# Fitting an antibody to the loops and helices of a DUF433 protein

Burying a greasy side chain usually helps binding, but burying a charged one costs energy unless a partner replaces the water it loses. This site on a DUF433 domain-containing protein from Rhodohalobacter poses both problems, mixing charged and nonpolar groups across loops and helices. All structures and binding effects here are computational predictions, with no experimental measurements behind them.

Target sequence: MAPGNNPIEKRKDVLGGTPVFKSTRVPVSTFFEYLELGHTINDFLNDFPTVSREQAIQVLEKFKDQLLQPQ

Starting antibody Fv: VH: DVQLQESGPGLVKPSQSLSLTCSVTGYSISSYFLWNWIRQFPGNKLEWMGYINNDGNTYYNPSLKNRVSITRDTSKNQFFLKLNSVTAEDTARYYCTRDSDHSGYWGQGTLVTVSA VL: DIVMTQSQKFMSTSVGDRVSITCKASQNIRSFLAWYQQKPGQSPKLLIYSASRRATGVPDRFTGSGSGTDFTLTINNMKSEDLADYFCQQDFGDTYTFGAGTKLELK

Backbone model:
Amino acid sequence: MAPGNNPIEKRKDVLGGTPVFKSTRVPVSTFFEYLELGHTINDFLNDFPTVSREQAIQVLEKFKDQLLQPQ
Amino acid sequence: DVQLQESGPGLVKPSQSLSLTCSVTGYSISSYFLWNWIRQFPGNKLEWMGYINNDGNTYYNPSLKNRVSITRDTSKNQFFLKLNSVTAEDTARYYCTRDSDHSGYWGQGTLVTVSA
Amino acid sequence: DIVMTQSQKFMSTSVGDRVSITCKASQNIRSFLAWYQQKPGQSPKLLIYSASRRATGVPDRFTGSGSGTDFTLTINNMKSEDLADYFCQQDFGDTYTFGAGTKLELK
Repeated sequence: MAPGNNPIEKRKDVLGGTPVFKSTRVPVSTFFEYLELGHTINDFLNDFPTVSREQAIQVLEKFKDQLLQPQ
Repeated sequence: DVQLQESGPGLVKPSQSLSLTCSVTGYSISSYFLWNWIRQFPGNKLEWMGYINNDGNTYYNPSLKNRVSITRDTSKNQFFLKLNSVTAEDTARYYCTRDSDHSGYWGQGTLVTVSA
Repeated sequence: DIVMTQSQKFMSTSVGDRVSITCKASQNIRSFLAWYQQKPGQSPKLLIYSASRRATGVPDRFTGSGSGTDFTLTINNMKSEDLADYFCQQDFGDTYTFGAGTKLELK
């Protein structure tokens, strides 16, 4: 597997350790807030171009997989 | 087209407080980005003073200690700088900015002179 | 604090030249580095973010390079409108810090 396929990181010295997209300062919560307000993924990526489409999709897939995991 | 405009008194006496307003048009200050105050001293040195984020949380440059505060009024789409106990070393052009990872919107800046 | 050092305060150049402005960070900041241009009487204008990505509307003759601690802004085919002050800025840590600036002047 290629290194760096985790789309999320936390750094203590970036926004108080808030989860961000890897190699960015963009909170993952901002992505969900865009979607919750009816914006598209393209709208988000245009405003935050340090985030790749692949990273945004990976975040959605990770949450989907977590919901679908057996308990 | 996001626009930021600084306003406030251009002259402040030593030991008093400096108070500035940033008026924002074309984007809501409560939406997504960080909203900064940055000053530029005579001789062109730039200093970041702090930000207020879309949720109203603040973070300040530790070099300013407890002298700085940033607040907002979302109903007017404005955010504010207060700098306490000013001295002549606080004479600078003060800018408000919107932080973004592909665009930096800056106001025109307002000159504040601290003098008796 | 992360100290940003621009070792040359002034650089003399001519129209058409290739100019390189350097910036050194006091610690590894990965690629969390921006470049700003400031002309007299104007606000700083973002040129480069993430060390190498051009901001919207910035001409191709401006390129950014480097990672870690050593960063370079290069202007290919220098034009008279490029005479300005240039500042680097880090956004890696909790605070933002700027280099002291480099002024481009005509020879």

Binder residues are labelled HC (heavy chain) or LC (light chain), and unlabelled residues are the target's. Numbering is sequential along each chain. Mutations are carried forward only when they improve on the best design so far.

## Design 1

After HC p.Tyr32Phe, HC p.Phe33Tyr and LC p.Arg53Asn, predicted affinity is lower. Originally, in CDR-H1, HC Tyr32 rests against Thr30, Glu33 and Tyr34, and HC Phe33 against Phe48. In CDR-L2, LC Arg53 hydrogen-bonds to the Pro49 backbone. The variant has no reliable pose, and the three effects cannot be separated.

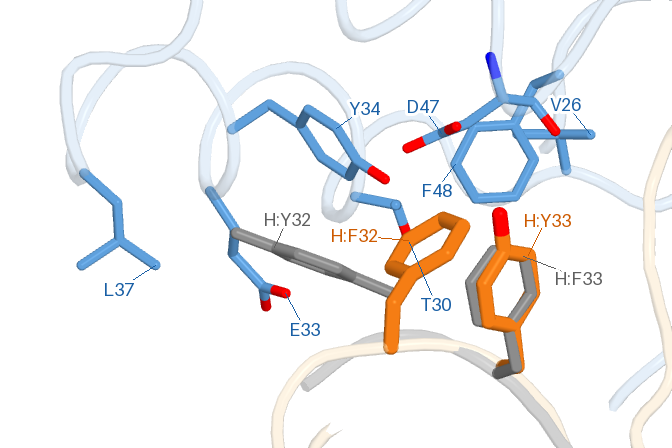
HC p.Tyr32Phe and HC p.Phe33Tyr on the earlier pose near Tyr34 and Phe48, with old side chains gray, new ones orange and target residues blue. The close-ups each come from a single predicted structure, whose polar contacts are dashed; some don't hold up in repeat predictions, and the text doesn't count them.

## Design 2

Next comes HC p.Phe33Tyr alone, and predicted affinity worsens. The new placement is uncertain, but the added hydroxyl may lack a partner beside nonpolar Phe48. This mutation could account for design 1's loss.

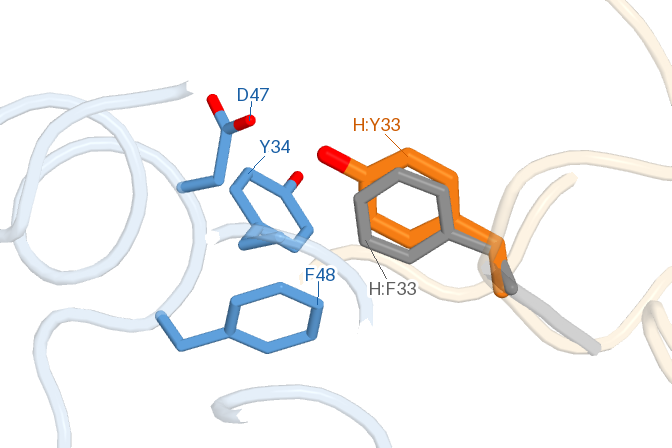
HC p.Phe33Tyr on the earlier pose, near Asp47 and Phe48.

## Design 3

The affinity predicted with HC p.Tyr51Gly trails that of the best design so far. This CDR-H2 tyrosine only grazes Leu15, which hardly explains the result, and the variant's pose is unresolved. The ring may support neighboring antibody loops.

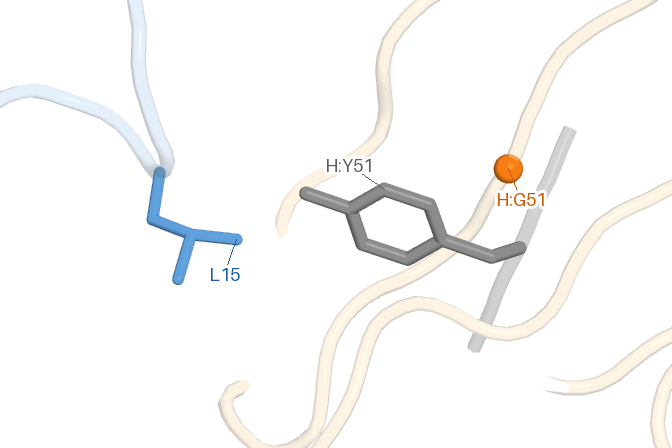
HC p.Tyr51Gly near Leu15.

## Design 4

The binder with HC p.Phe33Tyr, LC p.Asp94Glu and LC p.Tyr96Glu is predicted to underperform. In the starting CDR-L3, LC Asp94 pairs backbone to backbone with Asp13, while LC Tyr96 lies against Arg25 and hydrogen-bonds to it. No dependable pose emerges, and with HC Tyr33 already unfavorable, the glutamates cannot be judged.

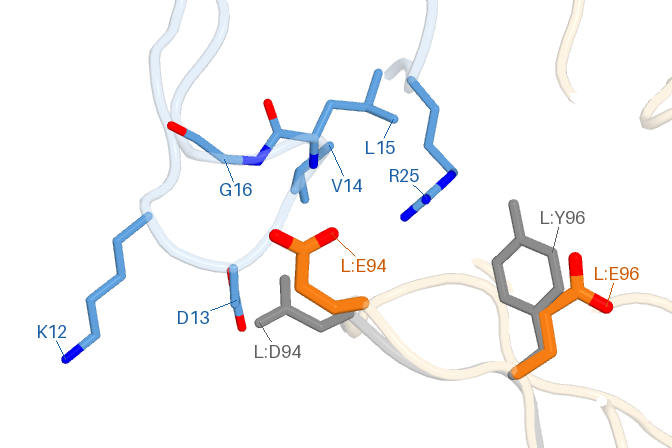
LC p.Asp94Glu and LC p.Tyr96Glu on the earlier pose, near Asp13 and Arg25.

## Design 5

As for HC p.Ser31Phe, HC p.Phe33Arg and HC p.His102Phe, the modelled binder ends up binding about as well as before. HC Phe31 reaches Tyr34 and Leu37, where serine had no steady contact. HC Arg33 stays against Phe48 and adds a hydrogen bond to the Asp47 backbone.

In CDR-H3, HC Phe102 gives up histidine's bond to that backbone and its contacts with Asp47 and Pro49. LC Phe32 also leaves Arg11. Gains and losses may cancel, and the starting design stays.

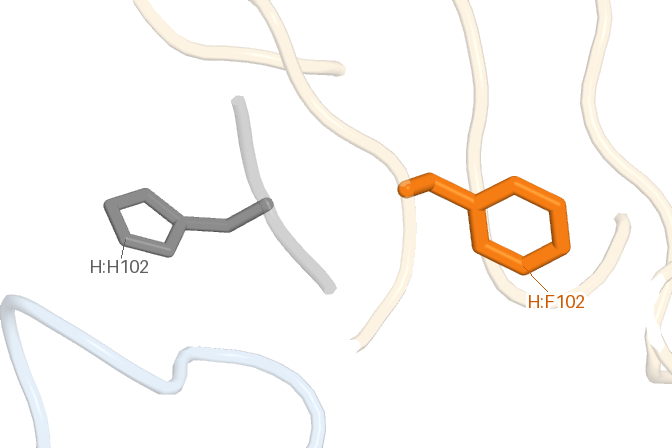
HC p.His102Phe with the old binder on the new pose, and no target residue close enough to draw.

## Design 6

After HC p.Tyr32Leu, the binder is expected to hold the target more loosely. Its pose is uncertain, but branched leucine probably covers the helical patch of Thr30, Glu33 and Tyr34 less well than a flat ring.

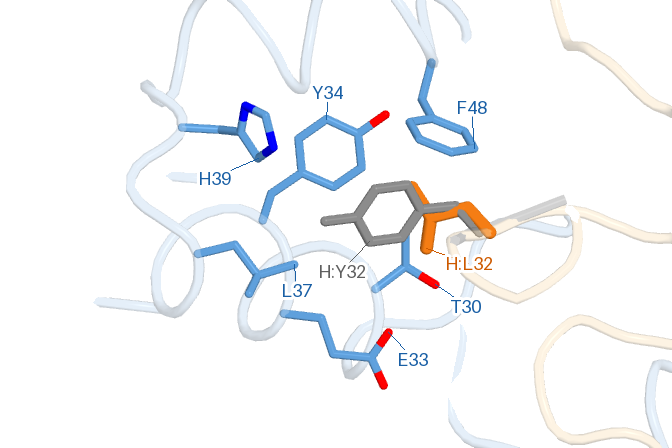
HC p.Tyr32Leu on the earlier pose, near Thr30, Glu33 and Tyr34.

## Design 7

After LC p.Phe32Gly, computed affinity is lower. The CDR-L1 ring nestles among Arg11, Ser23, Thr24 and Arg25. Glycine presumably leaves a hollow there, though the variant cannot be placed with confidence.

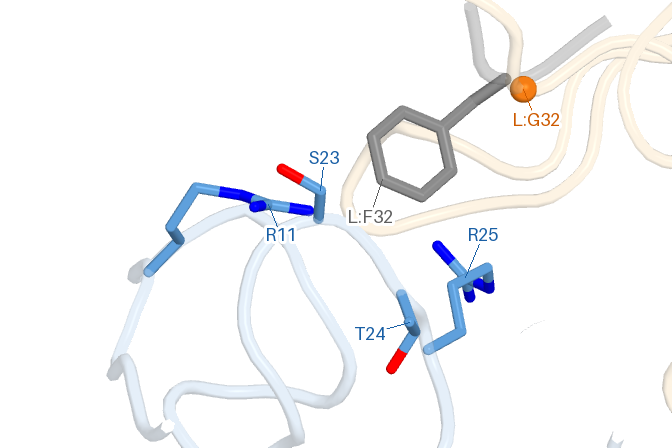
LC p.Phe32Gly near Arg11, Ser23, Thr24 and Arg25.

## Design 8

With LC p.Tyr49Trp, predicted affinity worsens. This framework tyrosine leans on Pro49 and Thr50. Tryptophan gives no trustworthy pose, and its larger ring may not fit the same space.

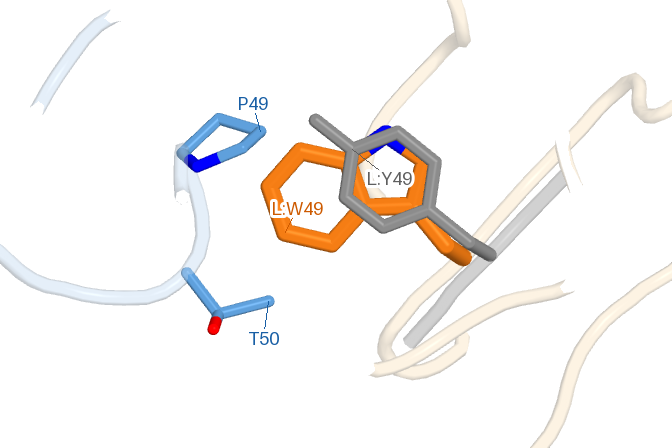
LC p.Tyr49Trp near Pro49 and Thr50.

## Design 9

The affinity predicted with HC p.Phe33Tyr, LC p.Arg30Lys and LC p.Tyr96Gln trails that of the best design so far. LC Arg30, in CDR-L1, forms a salt bridge with Glu9 but sits near the like charge of Arg11. Lysine keeps the charge, while glutamine removes a ring from beside Arg25. The new contacts are unknown, and HC Tyr33 again obscures the other effects.

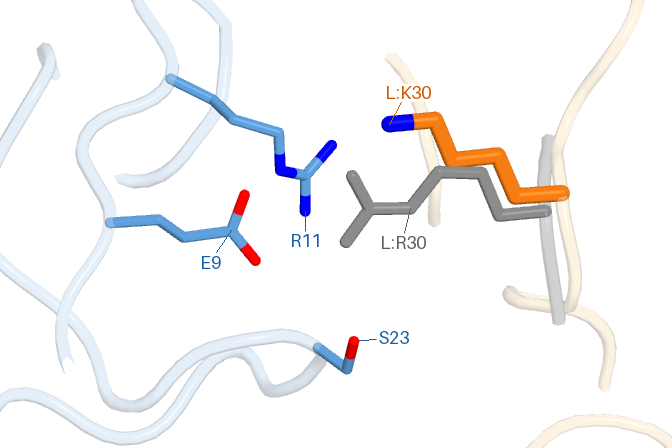
LC p.Arg30Lys on the earlier pose, near Glu9 and Arg11.

## Design 10

The binder with LC p.Phe32Lys is predicted to underperform. No firm pose results, but lysine would put a positive charge near Arg11 and Arg25. Together with design 7, this suggests that the position needs uncharged bulk.

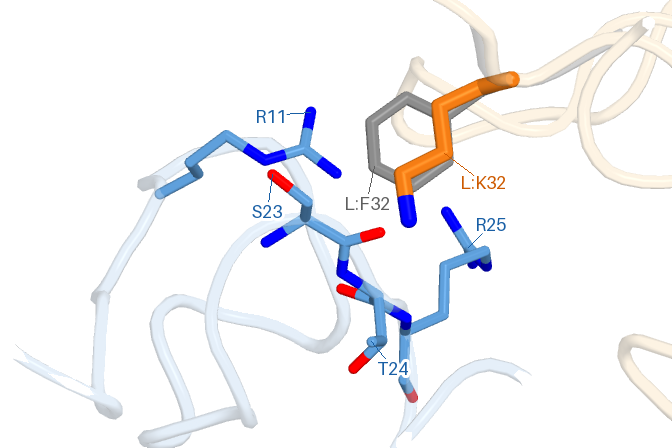
LC p.Phe32Lys on the earlier pose, near Arg11 and Arg25.

## Design 11

As for HC p.Tyr32Arg, LC p.Arg30Trp and LC p.Ser50His, the modelled binder ends up binding worse. The mutations remove the ring facing Tyr34 and the charge paired with Glu9, and enlarge a CDR-L2 serine that just brushes Thr50. Any could contribute, and the pose is too uncertain to say more.

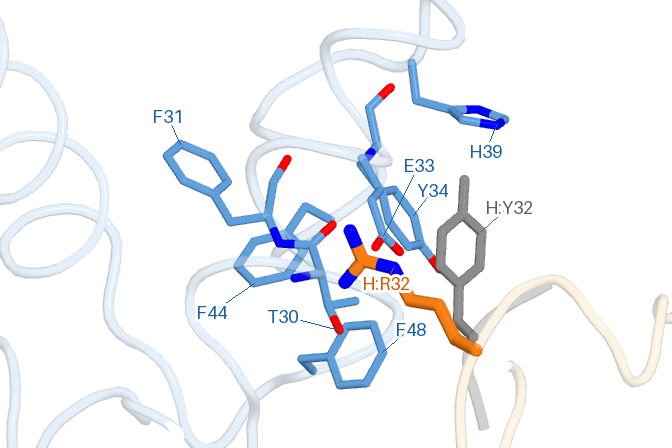
HC p.Tyr32Arg on the earlier pose, near Glu33 and Tyr34.

## Design 12

After LC p.Asp94His, the binder is expected to hold the target more loosely. Histidine could in principle keep the backbone bond to Asp13, so aspartate's size or charge probably matters too. The variant's own contacts are unresolved.

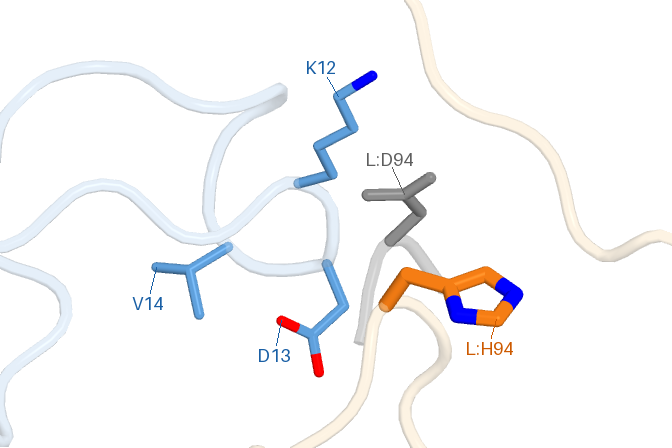
LC p.Asp94His near Asp13 and Val14.

## Design 13

After HC p.Ser31Arg, HC p.Tyr32Phe and LC p.Tyr96Phe, predicted affinity is higher. HC Arg31 gains a hydrogen bond to His39, and HC Phe32 keeps tyrosine's helical contacts while adding Leu37. LC Phe96 stays against Arg25 without the hydrogen bond, and LC Phe32 loses touch with Arg11.

Both tyrosine hydroxyls seem dispensable here, although no single mutation can take the credit. All three are carried forward.

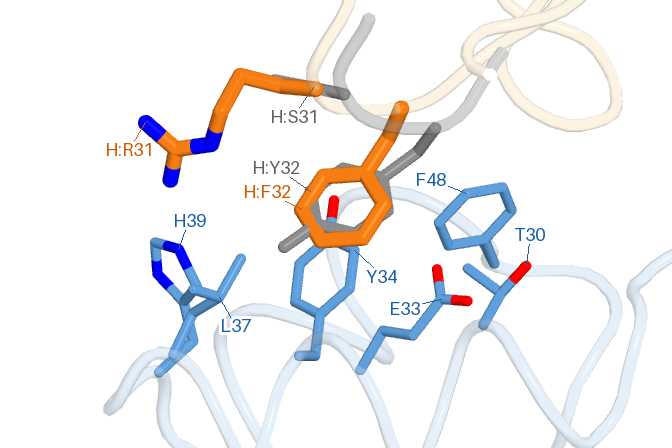
HC p.Tyr32Phe and HC p.Ser31Arg near Tyr34, Leu37 and His39.

## Design 14

With HC p.Ser103Pro, predicted affinity improves, and the mutation is kept. Neither residue touches the target steadily, so direct contacts do not explain the gain. Proline restricts backbone rotation and may hold CDR-H3 in a useful shape.

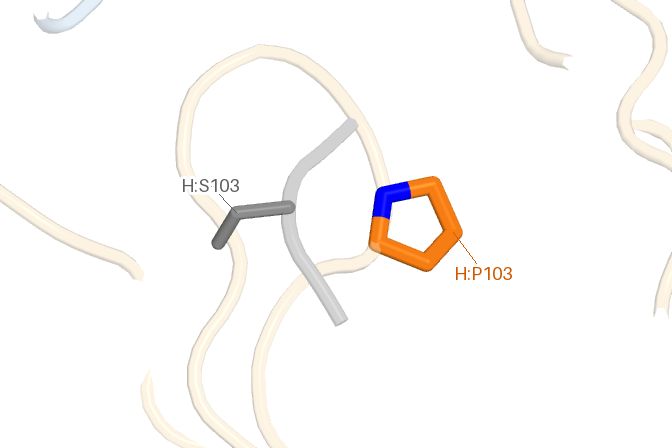
HC p.Ser103Pro with the old binder on the new pose, and no target residue close enough to draw.

## Design 15

The affinity predicted with HC p.Asp101Arg, LC p.Gly93Glu and LC p.Asp94Trp falls far below that of the best design so far. There, HC Asp101 in CDR-H3 touches Val26 and Phe48 and hydrogen-bonds to Thr50's side chain and backbone. The LC Gly93 backbone bonds to Arg25, and LC Asp94 pairs with Asp13.

The variant has no credible pose. Enlarging all three residues and changing their charges may disrupt both loops, but the individual costs are unknown.

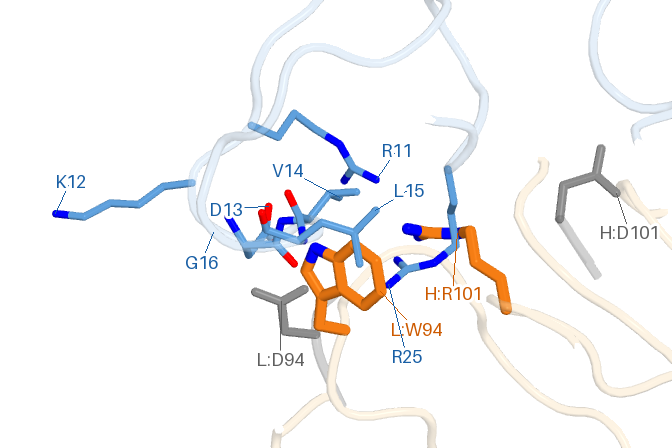
HC p.Asp101Arg and LC p.Asp94Trp on the earlier pose, with Asp13, Leu15 and Arg25 among the target residues.

## Design 16

The binder with LC p.Gly93Val is predicted to outbind the best design so far, and replaces it. Valine trades glycine's backbone bond to Arg25 for contact with Asp13, and HC Leu34 now meets Leu15. Meanwhile, HC Arg31 releases His39, HC Phe33 leaves Asp47, and HC His102 leaves Pro49. Such scattered changes suggest that the antibody settles into a slightly different fit.

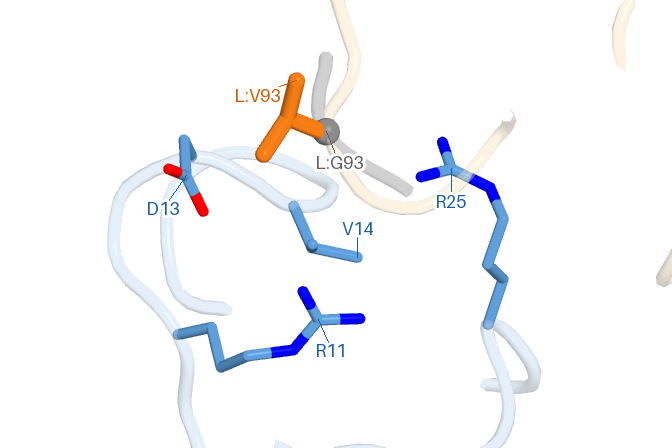
LC p.Gly93Val near Asp13 and Arg25.

## Design 17

As for LC p.Phe92Tyr, the modelled binder ends up binding about as well as before. Either CDR-L3 residue lies against Arg11 and bonds to it through the antibody backbone, and HC His102 regains Pro49. The hydroxyl apparently adds little, so phenylalanine stays.

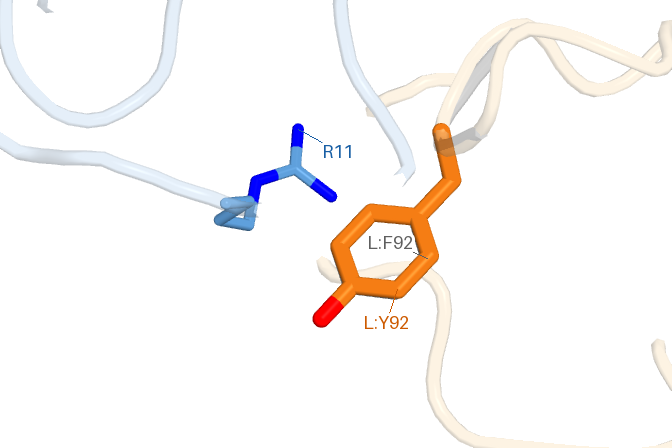
LC p.Phe92Tyr beside Arg11.

## Design 18

After LC p.Asp94Asn, the binder is expected to hold the target far more loosely. In the best design so far, LC Asp94 forms a salt bridge with Arg25. Asparagine keeps the hydrogen bonds to the Asp13 and Leu15 backbones and the Val14 contact, but loses the bridge and the close fit against Asp13. HC Leu34 also leaves Leu15, while HC Arg31 regains His39.

Because the two side chains are nearly the same shape, the missing charge is the likeliest cause.

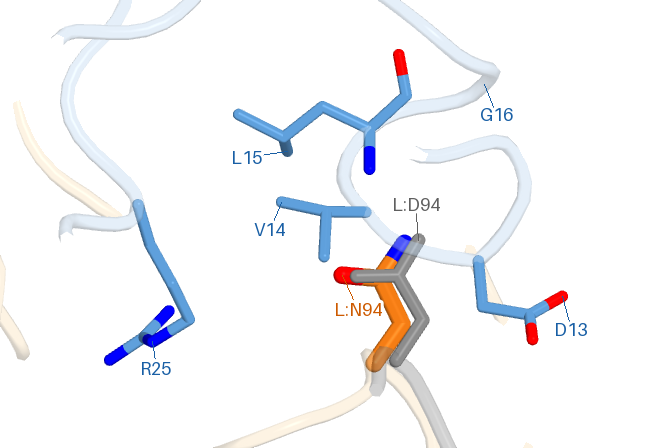
LC p.Asp94Asn near Asp13, Leu15 and Arg25.

## The resulting antibody

Design 16 is the overall best, with a confidently modelled interface and far better predicted binding than the start. It carries HC p.Ser31Arg, HC p.Tyr32Phe, HC p.Ser103Pro, LC p.Gly93Val and LC p.Tyr96Phe.

Final sequence: VH: DVQLQESGPGLVKPSQSLSLTCSVTGYSISRFFLWNWIRQFPGNKLEWMGYINNDGNTYYNPSLKNRVSITRDTSKNQFFLKLNSVTAEDTARYYCTRDSDHPGYWGQGTLVTVSA VL: DIVMTQSQKFMSTSVGDRVSITCKASQNIRSFLAWYQQKPGQSPKLLIYSASRRATGVPDRFTGSGSGTDFTLTINNMKSEDLADYFCQQDFVDTFTFGAGTKLELK

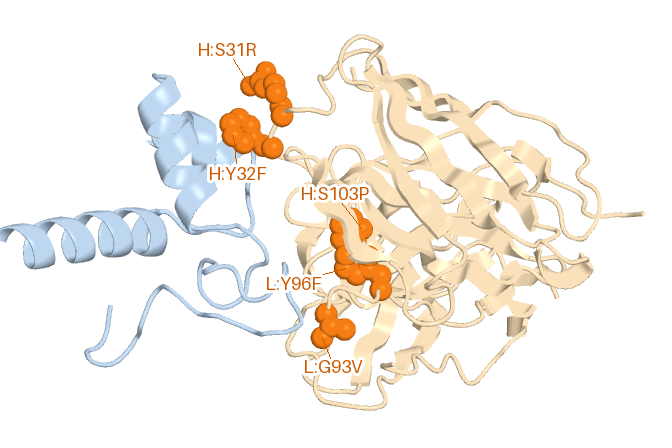
The final complex, with the target pale blue, the binder pale orange and mutated side chains as orange spheres.

## What this target wants

The predictions favor surrounding Arg25 with a short negative side chain at LC Asp94 and aromatic rings at LC Phe32 and LC Phe96. They also favor a ring at HC position 32 against the helix bearing Tyr34, compact LC Val93 beside Asp13, and HC Pro103 away from direct contact. Either phenylalanine or tyrosine suits LC position 92, beside Arg11.

HC Phe33 against Phe48 and LC Tyr49 against Pro49 round out the modelled packing. HC Asp101 with Thr50, LC Arg30 with Glu9 and LC Arg53 with the Pro49 backbone supply polar links, though none is tested alone.

The predictions disfavor asparagine or histidine at LC 94, glycine or lysine at LC 32, tryptophan at LC 49, leucine at HC 32, tyrosine at HC 33 and glycine at HC 51. Even a mutation that preserves shape can be costly when it removes a paired charge.